The target is a prophage protein from Lactococcus.

Target sequence: MALKIEQNITITGTSTINGENAVSYYATVPTSGGNSYFNMNVTNQALYDANRKEMRKDESEFRAKVYEVEDEIASAE

Starting antibody Fv, numbered sequentially along each chain: VH: EVQLVESGAEVVKPGASVKMSCKASGYTFTSNRMHWIKQTPGQGLEWIGAINPGKGKTSYTQKFKVKATLTSDKSSSTAYMQLSSLTSEDSAVYFCARGGEKYYTGLDYWGQGTSVTVSS VL: DIVMTQSPASLTVSLGQRATISCRASKSVERNGVGFLHWYQQRPGQPPKLLIYLAAYLASGVPARFNGSGSGTDFTLNIHPVEEEDAATYYCQHKHGLLLTFGSGTKLEIK

Computed backbone of the complex, before any changes:
Amino acid sequence: MALKIEQNITITGTSTINGENAVSYYATVPTSGGNSYFNMNVTNQALYDANRKEMRKDESEFRAKVYEVEDEIASAE
Amino acid sequence: EVQLVESGAEVVKPGASVKMSCKASGYTFTSNRMHWIKQTPGQGLEWIGAINPGKGKTSYTQKFKVKATLTSDKSSSTAYMQLSSLTSEDSAVYFCARGGEKYYTGLDYWGQGTSVTVSS
Amino acid sequence: DIVMTQSPASLTVSLGQRATISCRASKSVERNGVGFLHWYQQRPGQPPKLLIYLAAYLASGVPARFNGSGSGTDFTLNIHPVEEEDAATYYCQHKHGLLLTFGSGTKLEIK
């Protein structure tokens, strides 16, 4: 059996409304070019529901960042 | 505030080279890619390539791989583009633009443009 | 290779009316519902300015009369009400990997 090493880039984020957290984001992107992991956790449902448009925008921006990191890694080959 | 200040207009002869600069301020220079865009009068915008100043890695469109060379200097927060073997087709305005930290895939700040005129 | 085609190439709109500008990509520019398409305004003699990112979101300082929409291959920039300062050329832009492609441009004139 051979040693297998995997390195990941971790990306985290939070959506806040008036200084309060409403959503937490977590992603990992393997530097070897494997599958990324993405998680979104709503930490304050009332704030989320009252601000859905802004919350959807934040999610889109976080996803875009994850894809940018993936594309950077893919081009390093 | 973020600013990109480009070097002044150039008038050059065919076959020569020109090196233009784009000095960045108001942000961490190495945190964002710097892009270069060509605009010919009466025509649209044409992406040349980009440099990651933190890692030094460049990418170019196929058309510009031989024509353009992108470099950067971290200590002066300045990106450079050199164009070689100039012809009249290279007469254009050349913009630098920052890949947005907040907007990730958009070009959120642009320089004022460097005019290059290739004249016999 | 993604080709970005804008229509119309130019249009003239009366002050206060609606301008509608289309951008069509030869292949989908969406990834999991995120449209990697941006809009820029270039007034005469000025550099381009980012208006809309990720198809729908206004860049900082951009007035609400600008609106982006669309998905997949078909995207629209709407300006309503049109003001004199909106006389400009508008470009869509897509990023594929690290490579960027601009649309053909649409010139808006105000009468």

All structures and binding effects described here, however plausible, are computed predictions rather than measurements.

## Candidate 1

Heavy-chain N52K with light-chain Y53G is predicted to weaken binding relative to the starting design. Light-chain Tyr53, a framework residue, originally lies against target Glu61 and hydrogen-bonds to it, whereas heavy-chain Asn52 in CDR-H2 has no stable partner. The candidate cannot be placed reliably on the target, so its contacts are unknown. Glycine offers neither ring nor hydroxyl, which may explain the loss.

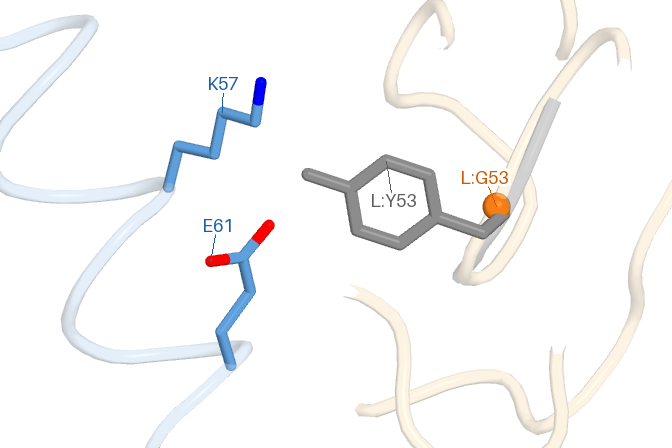
Light-chain Y53G is shown with target Lys57 and Glu61, with the old side chain in gray, the new residue in orange and target residues in blue. Each close-up shows one of several predicted models, with close polar atoms joined by dashes; the discussion ignores those that don't recur across predictions.

## Candidate 2

With light-chain L54M and L98R, predicted binding is sharply reduced. In the starting design, Leu54 in CDR-L2 rests against target Glu61 and Ala64, and Leu98 in CDR-L3 against target Ser75. No dependable binding geometry emerges. A more flexible methionine or a long, charged arginine could each disturb these close fits.

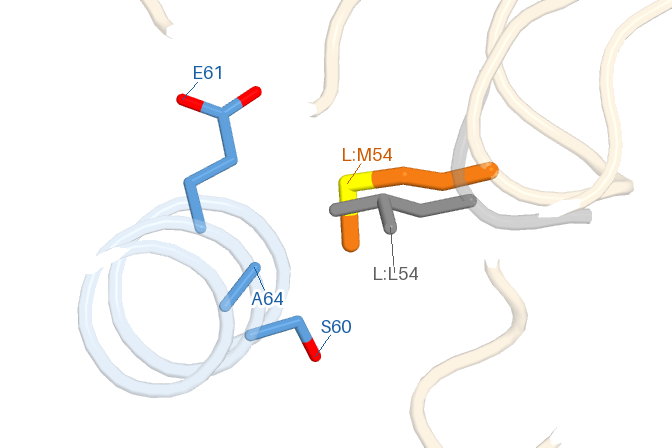
Light-chain L54M is shown with target Ser60, Glu61 and Ala64.

## Candidate 3

Heavy-chain N52V and light-chain Y53H are together predicted to impair binding. The antibody's placement is again uncertain. Histidine is aromatic but shorter than tyrosine and may not reproduce its hydrogen bond to target Glu61. As in Candidate 1, however, heavy-chain position 52 also changes and could contribute.

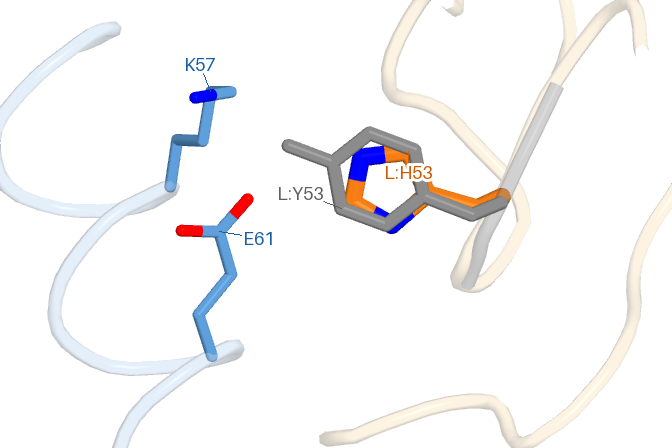
Light-chain Y53H is shown with target Lys57 and Glu61.

## Candidate 4

Combining heavy-chain R33L with light-chain Y57A is predicted to weaken binding greatly. Arg33 in CDR-H1 forms a salt bridge with target Glu72, while Tyr57 in CDR-L2 covers target Lys57 and Ser60 and hydrogen-bonds to the serine. The model finds no reliable arrangement, plausibly because the candidate gives up a charge pair and an aromatic surface at opposite ends of the helical site.

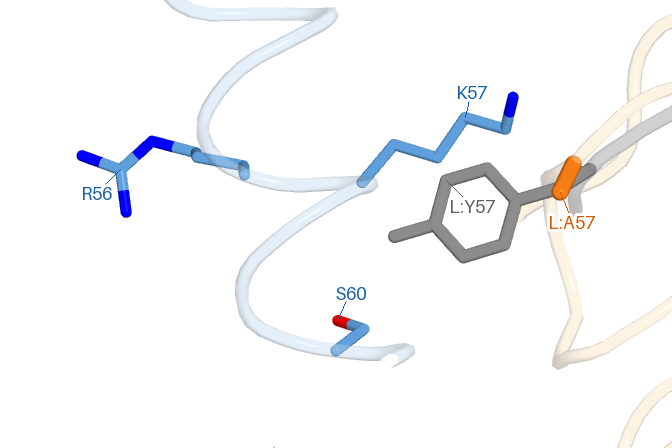
Light-chain Y57A is shown with target Arg56, Lys57 and Ser60.

## Candidate 5

For light-chain F36N and G97V, predicted binding is reduced. Phe36 in CDR-L1 sits against target Ala64 and Tyr67, and the smaller, polar asparagine keeps neither contact. In CDR-L3, Val97 presses against target Asp71, which glycine only grazes. Polarity beside a largely nonpolar patch, or a hydrophobic group beside a carboxylate, may be unfavorable. The starting design remains the best design so far.

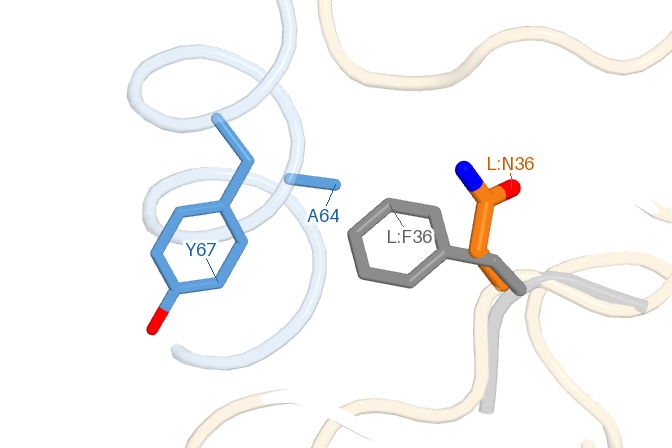
Light-chain F36N is shown with target Ala64 and Tyr67.

## Candidate 6

Heavy-chain Y103G with light-chain N32G is predicted to improve binding greatly. Tyr103 in CDR-H3 has no persistent contact, and its replacement just reaches target Glu68. Asn32 in CDR-L1 contacts and hydrogen-bonds to target Tyr67, whereas Gly32 only brushes Arg63 and Tyr67.

The gains appear elsewhere. The heavy-chain Lys102 backbone hydrogen-bonds to target Lys65, heavy-chain Tyr104 hydrogen-bonds to target Glu61, and light-chain Lys95 forms a salt bridge with target Glu68. The small, flexible glycines may let the loops settle against the helix, although their individual effects are not separated. Both are carried forward.

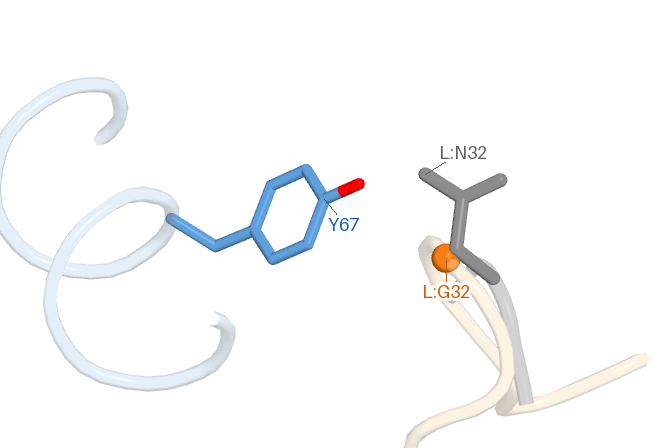
Light-chain N32G is shown with target Tyr67.

## Candidate 7

Heavy-chain S31N and D108E leave predicted binding essentially unchanged from Candidate 6. Neither position, in CDR-H1 and CDR-H3 respectively, engages the target before or after. The new hydrogen bonds from heavy-chain Lys102 and Tyr104 disappear, while light-chain Leu54 and Leu98 gain contacts with target Ser60 and Asp71, respectively. These shifts may offset one another, and the substitutions are not kept.

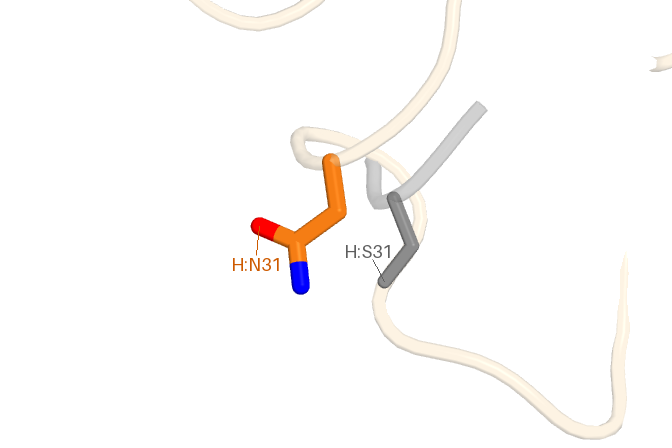
Heavy-chain S31N is shown, with no target residue close enough to draw.

## Candidate 8

Light-chain V34I and L54F are predicted to impair binding. In CDR-L1, Ile34 keeps valine's contact with target Ser60 but loses Arg63. Phe54 adds target Ser60 to leucine's contacts with Glu61 and Ala64. Heavy-chain Arg33 and Asn52 gain polar interactions with target Glu68 and Glu72, respectively, but heavy-chain Lys102 and Tyr104 lose their hydrogen bonds. The added bulk may shift the antibody into a poorer fit, and Candidate 6 stands.

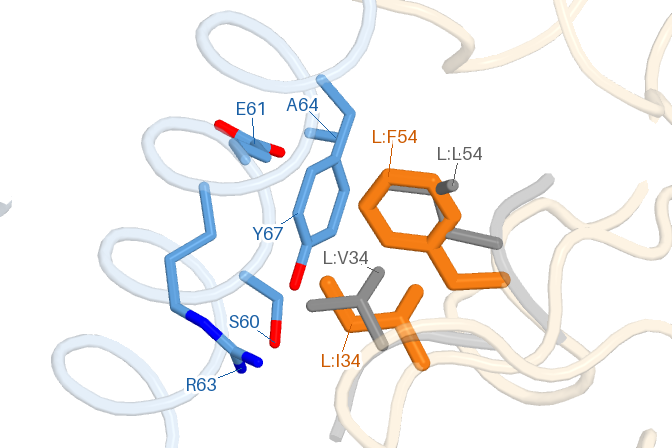
Light-chain V34I and L54F are shown with target Ser60, Glu61, Arg63, Ala64 and Tyr67.

## Candidate 9

With light-chain G35P and H96E, predicted binding is improved. Neither position makes lasting contact with the target in either form, and light-chain Val34 loses its contact with target Ser60, so the contacts do not explain the gain. Proline may stiffen CDR-L1, and glutamate may alter the electrostatics around CDR-L3. Both substitutions join the best design so far.

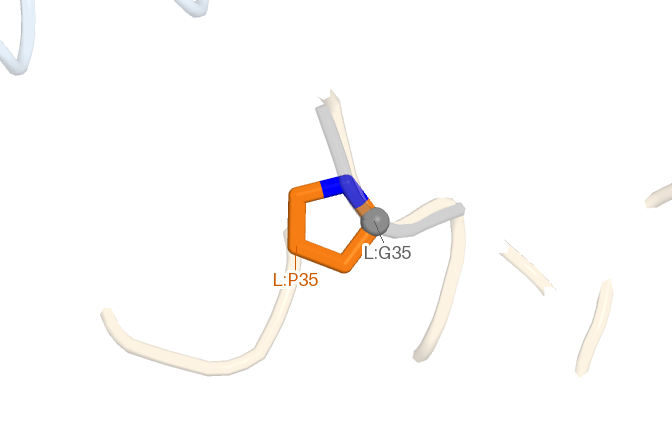
Light-chain G35P is shown, with no target residue close enough to draw.

## Candidate 10

Adding heavy-chain K57Q and G99L is predicted to strengthen binding. Lys57 in CDR-H2 hydrogen-bonds to the backbone of target Ser75, which glutamine only skims. Heavy-chain Arg33 now hydrogen-bonds to that serine. Position 99 in CDR-H3 has no consistent target contact as glycine or leucine, so any effect there is probably indirect, perhaps through loop shape. This candidate becomes the best design so far.

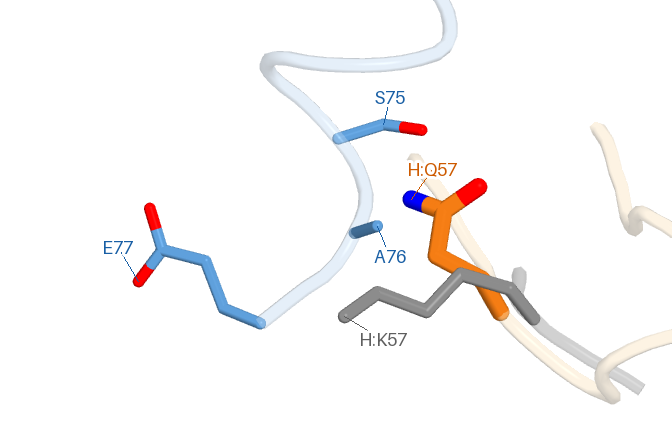
Heavy-chain K57Q is shown with target Ser75, Ala76 and Glu77.

## Candidate 11

Predicted binding is about the same with light-chain F36M and A55G. Methionine preserves phenylalanine's contacts with target Ala64 and Tyr67, suggesting that a nonaromatic, hydrophobic side chain can serve here. Position 55 in CDR-L2 stays out of contact. Light-chain Arg31 gains a backbone hydrogen bond with target Tyr67, and light-chain Val34 regains target Ser60, without net benefit. Neither substitution is retained.

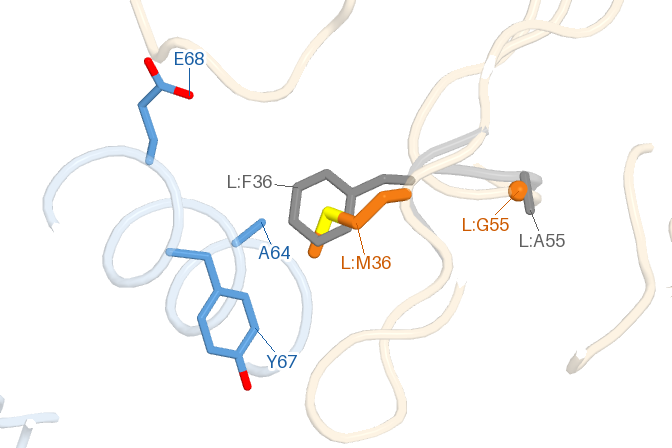
Light-chain F36M and A55G are shown with target Ala64, Tyr67 and Glu68.

## Candidate 12

Heavy-chain N32H paired with light-chain F36M leaves predicted binding effectively unchanged. Position 32 in CDR-H1 engages the target with neither side chain. The light-chain Arg31 and Val34 gains recur, but Met36 now makes no stable contact. Lost packing at position 36 is therefore unlikely to explain Candidate 5 by itself. Candidate 10 stays in place.

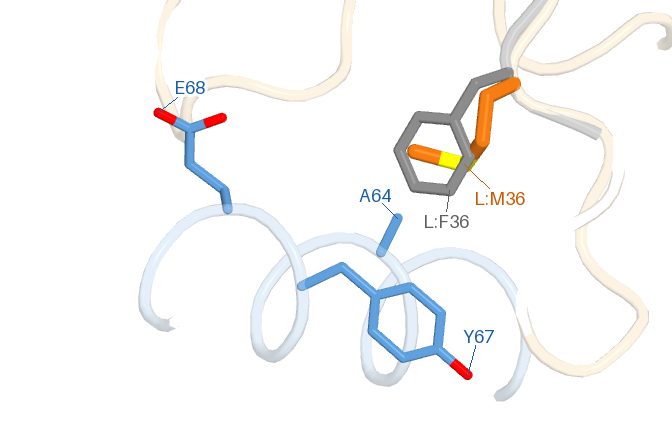
Light-chain F36M is shown with target Ala64, Tyr67 and Glu68.

## Candidate 13

Heavy-chain S31N and D108E, now applied to Candidate 10, again leave predicted binding about level. Both positions remain outside the interface, and the only addition is a contact between heavy-chain Tyr104 and target Glu68. These conservative substitutions appear tolerated in both backgrounds but are not carried forward.

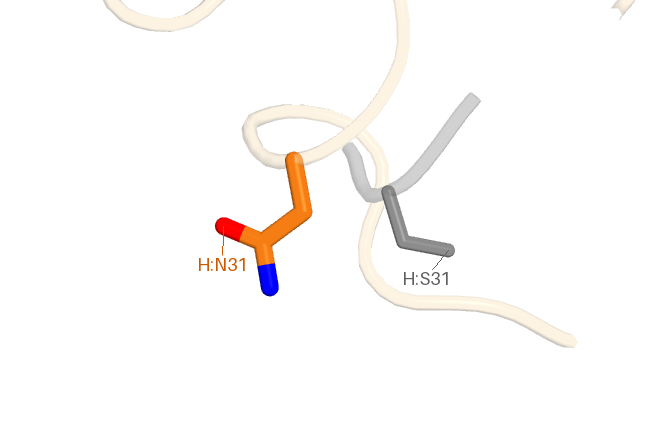
Heavy-chain S31N is shown, with no target residue near enough to appear.

## Candidate 14

Light-chain G32T with L54V is predicted to impair binding severely. Thr32 restores a hydrogen bond to target Tyr67, like that of the original asparagine. Leu54, by now only lightly touching target Glu61 and Ala64, gives way to a valine that grazes Ser60. Heavy-chain Tyr104 leaves target Glu61 for Tyr67 and Asp71, and heavy-chain Lys102 loses its bond to target Lys65. The restored hydrogen bond apparently cannot compensate for this rearrangement, and both substitutions are dropped.

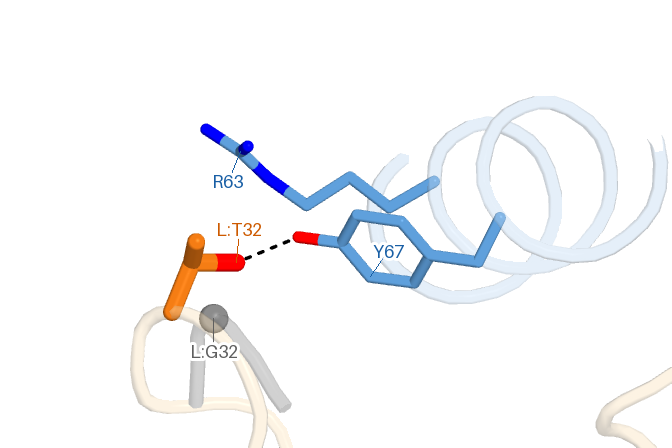
Light-chain G32T is shown with target Arg63 and Tyr67.

## Candidate 15

For heavy-chain K102D and light-chain G97H, predicted binding is largely unchanged. Asp102 replaces a backbone hydrogen bond to target Lys65 with packing and a salt bridge. His97 meets target Asp71 more closely than glycine does and hydrogen-bonds to it. Both pairings are chemically complementary, but heavy-chain Tyr104 loses its hydrogen bond to target Glu61, which may cancel the benefit. The pair is not adopted.

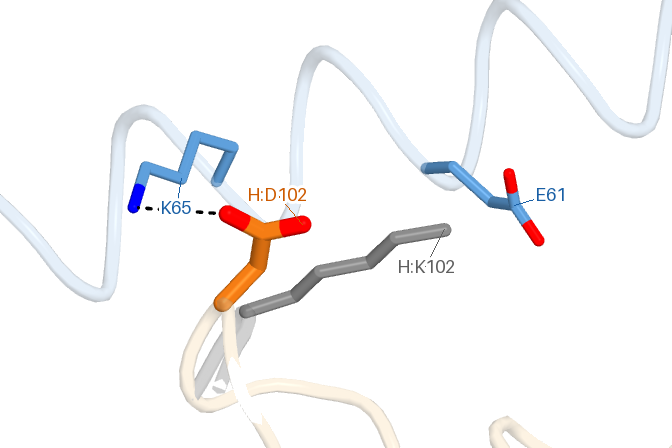
Heavy-chain K102D is shown with target Glu61 and Lys65.

## Candidate 16

Predicted binding is strongly reduced by light-chain Y53M and G97E. Methionine cannot replace tyrosine's hydrogen bond to target Glu61 and makes only slight contact with Lys57 and Glu61. Glu97 lies against target Asp71, where like charges probably repel. Heavy-chain Arg33, Lys102 and Tyr104 lose their hydrogen bonds to target Ser75, Lys65 and Glu61, respectively, as Tyr104 shifts toward Tyr67, Glu68 and Asp71. Either substitution could be responsible, and neither is kept.

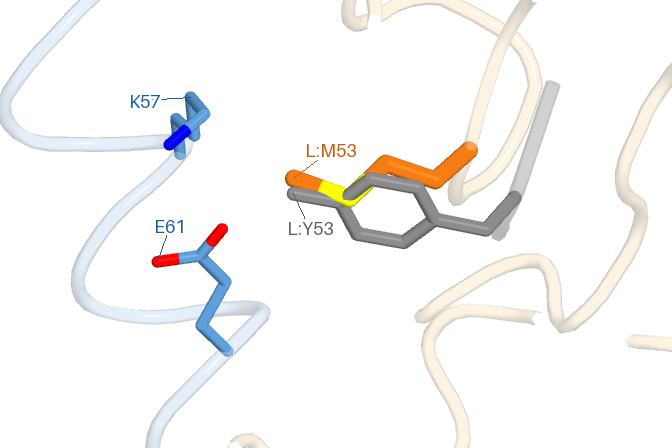
Light-chain Y53M is shown with target Lys57 and Glu61.

## Candidate 17

Heavy-chain E101L and light-chain Y57F produce no clear change in predicted binding. Position 101 in CDR-H3 has only marginal contact with target Lys65, whether charged or nonpolar. Phe57 keeps tyrosine's contact with target Lys57 and adds Ser60, suggesting that the hydroxyl is dispensable in this background. The substitutions are not carried forward.

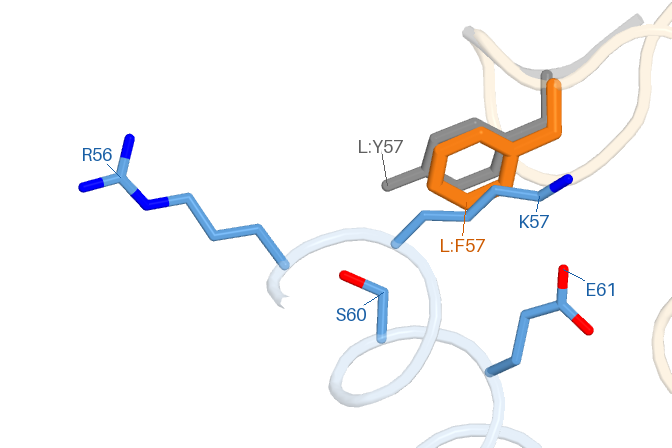
Light-chain Y57F is shown with target Arg56, Lys57, Ser60 and Glu61.

## The final design and what the predictions favor

Candidate 10 is the best overall, with a confidently modelled interface and greatly improved predicted binding over the start. It carries heavy-chain K57Q, G99L and Y103G and light-chain N32G, G35P and H96E.

Final sequence: VH: EVQLVESGAEVVKPGASVKMSCKASGYTFTSNRMHWIKQTPGQGLEWIGAINPGKGQTSYTQKFKVKATLTSDKSSSTAYMQLSSLTSEDSAVYFCARLGEKGYTGLDYWGQGTSVTVSS VL: DIVMTQSPASLTVSLGQRATISCRASKSVERGGVPFLHWYQQRPGQPPKLLIYLAAYLASGVPARFNGSGSGTDFTLNIHPVEEEDAATYYCQHKEGLLLTFGSGTKLEIK

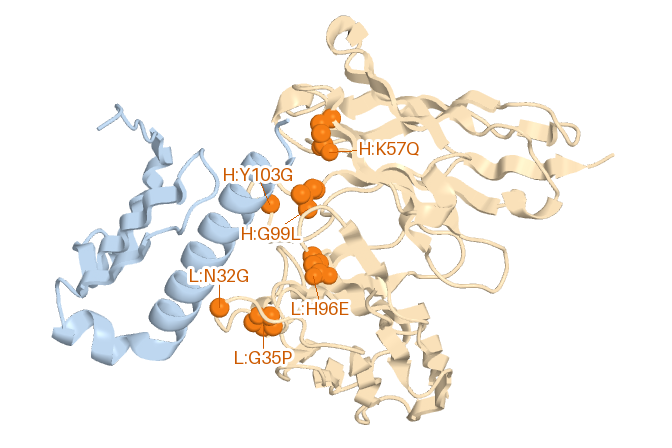
The whole final complex is shown with the target in pale blue, the binder in pale orange and side chains that differ from the start as orange spheres.

The predictions favor a binder that follows the target's helical face from Lys57 to Ser75 and meets its acidic stretch with positive charge. Light-chain Arg31 pairs with target Glu70 and Asp71, light-chain Lys95 with Glu68, and heavy-chain Arg33 with Glu72, while also bonding to Ser75. Target Glu61 is served by light-chain Tyr53 and heavy-chain Tyr104, which supply both packing and hydrogen bonds, and target Lys65 by the heavy-chain Lys102 backbone.

On the light chain, the models favor phenylalanine or methionine at 36 near target Ala64 and Tyr67, an aromatic ring at 57 against target Lys57, and the original Val34, Leu54 and Leu98. Glycines at heavy-chain 103 and light-chain 32 together accompany the largest gain.

Because substitutions come in pairs, the cautions are inferences. The predictions argue against replacing light-chain Tyr53 or Leu54, removing heavy-chain Arg33 along with the light-chain Tyr57 ring, placing an acid beside target Asp71, or enlarging light-chain Gly32 just to gain a hydrogen bond.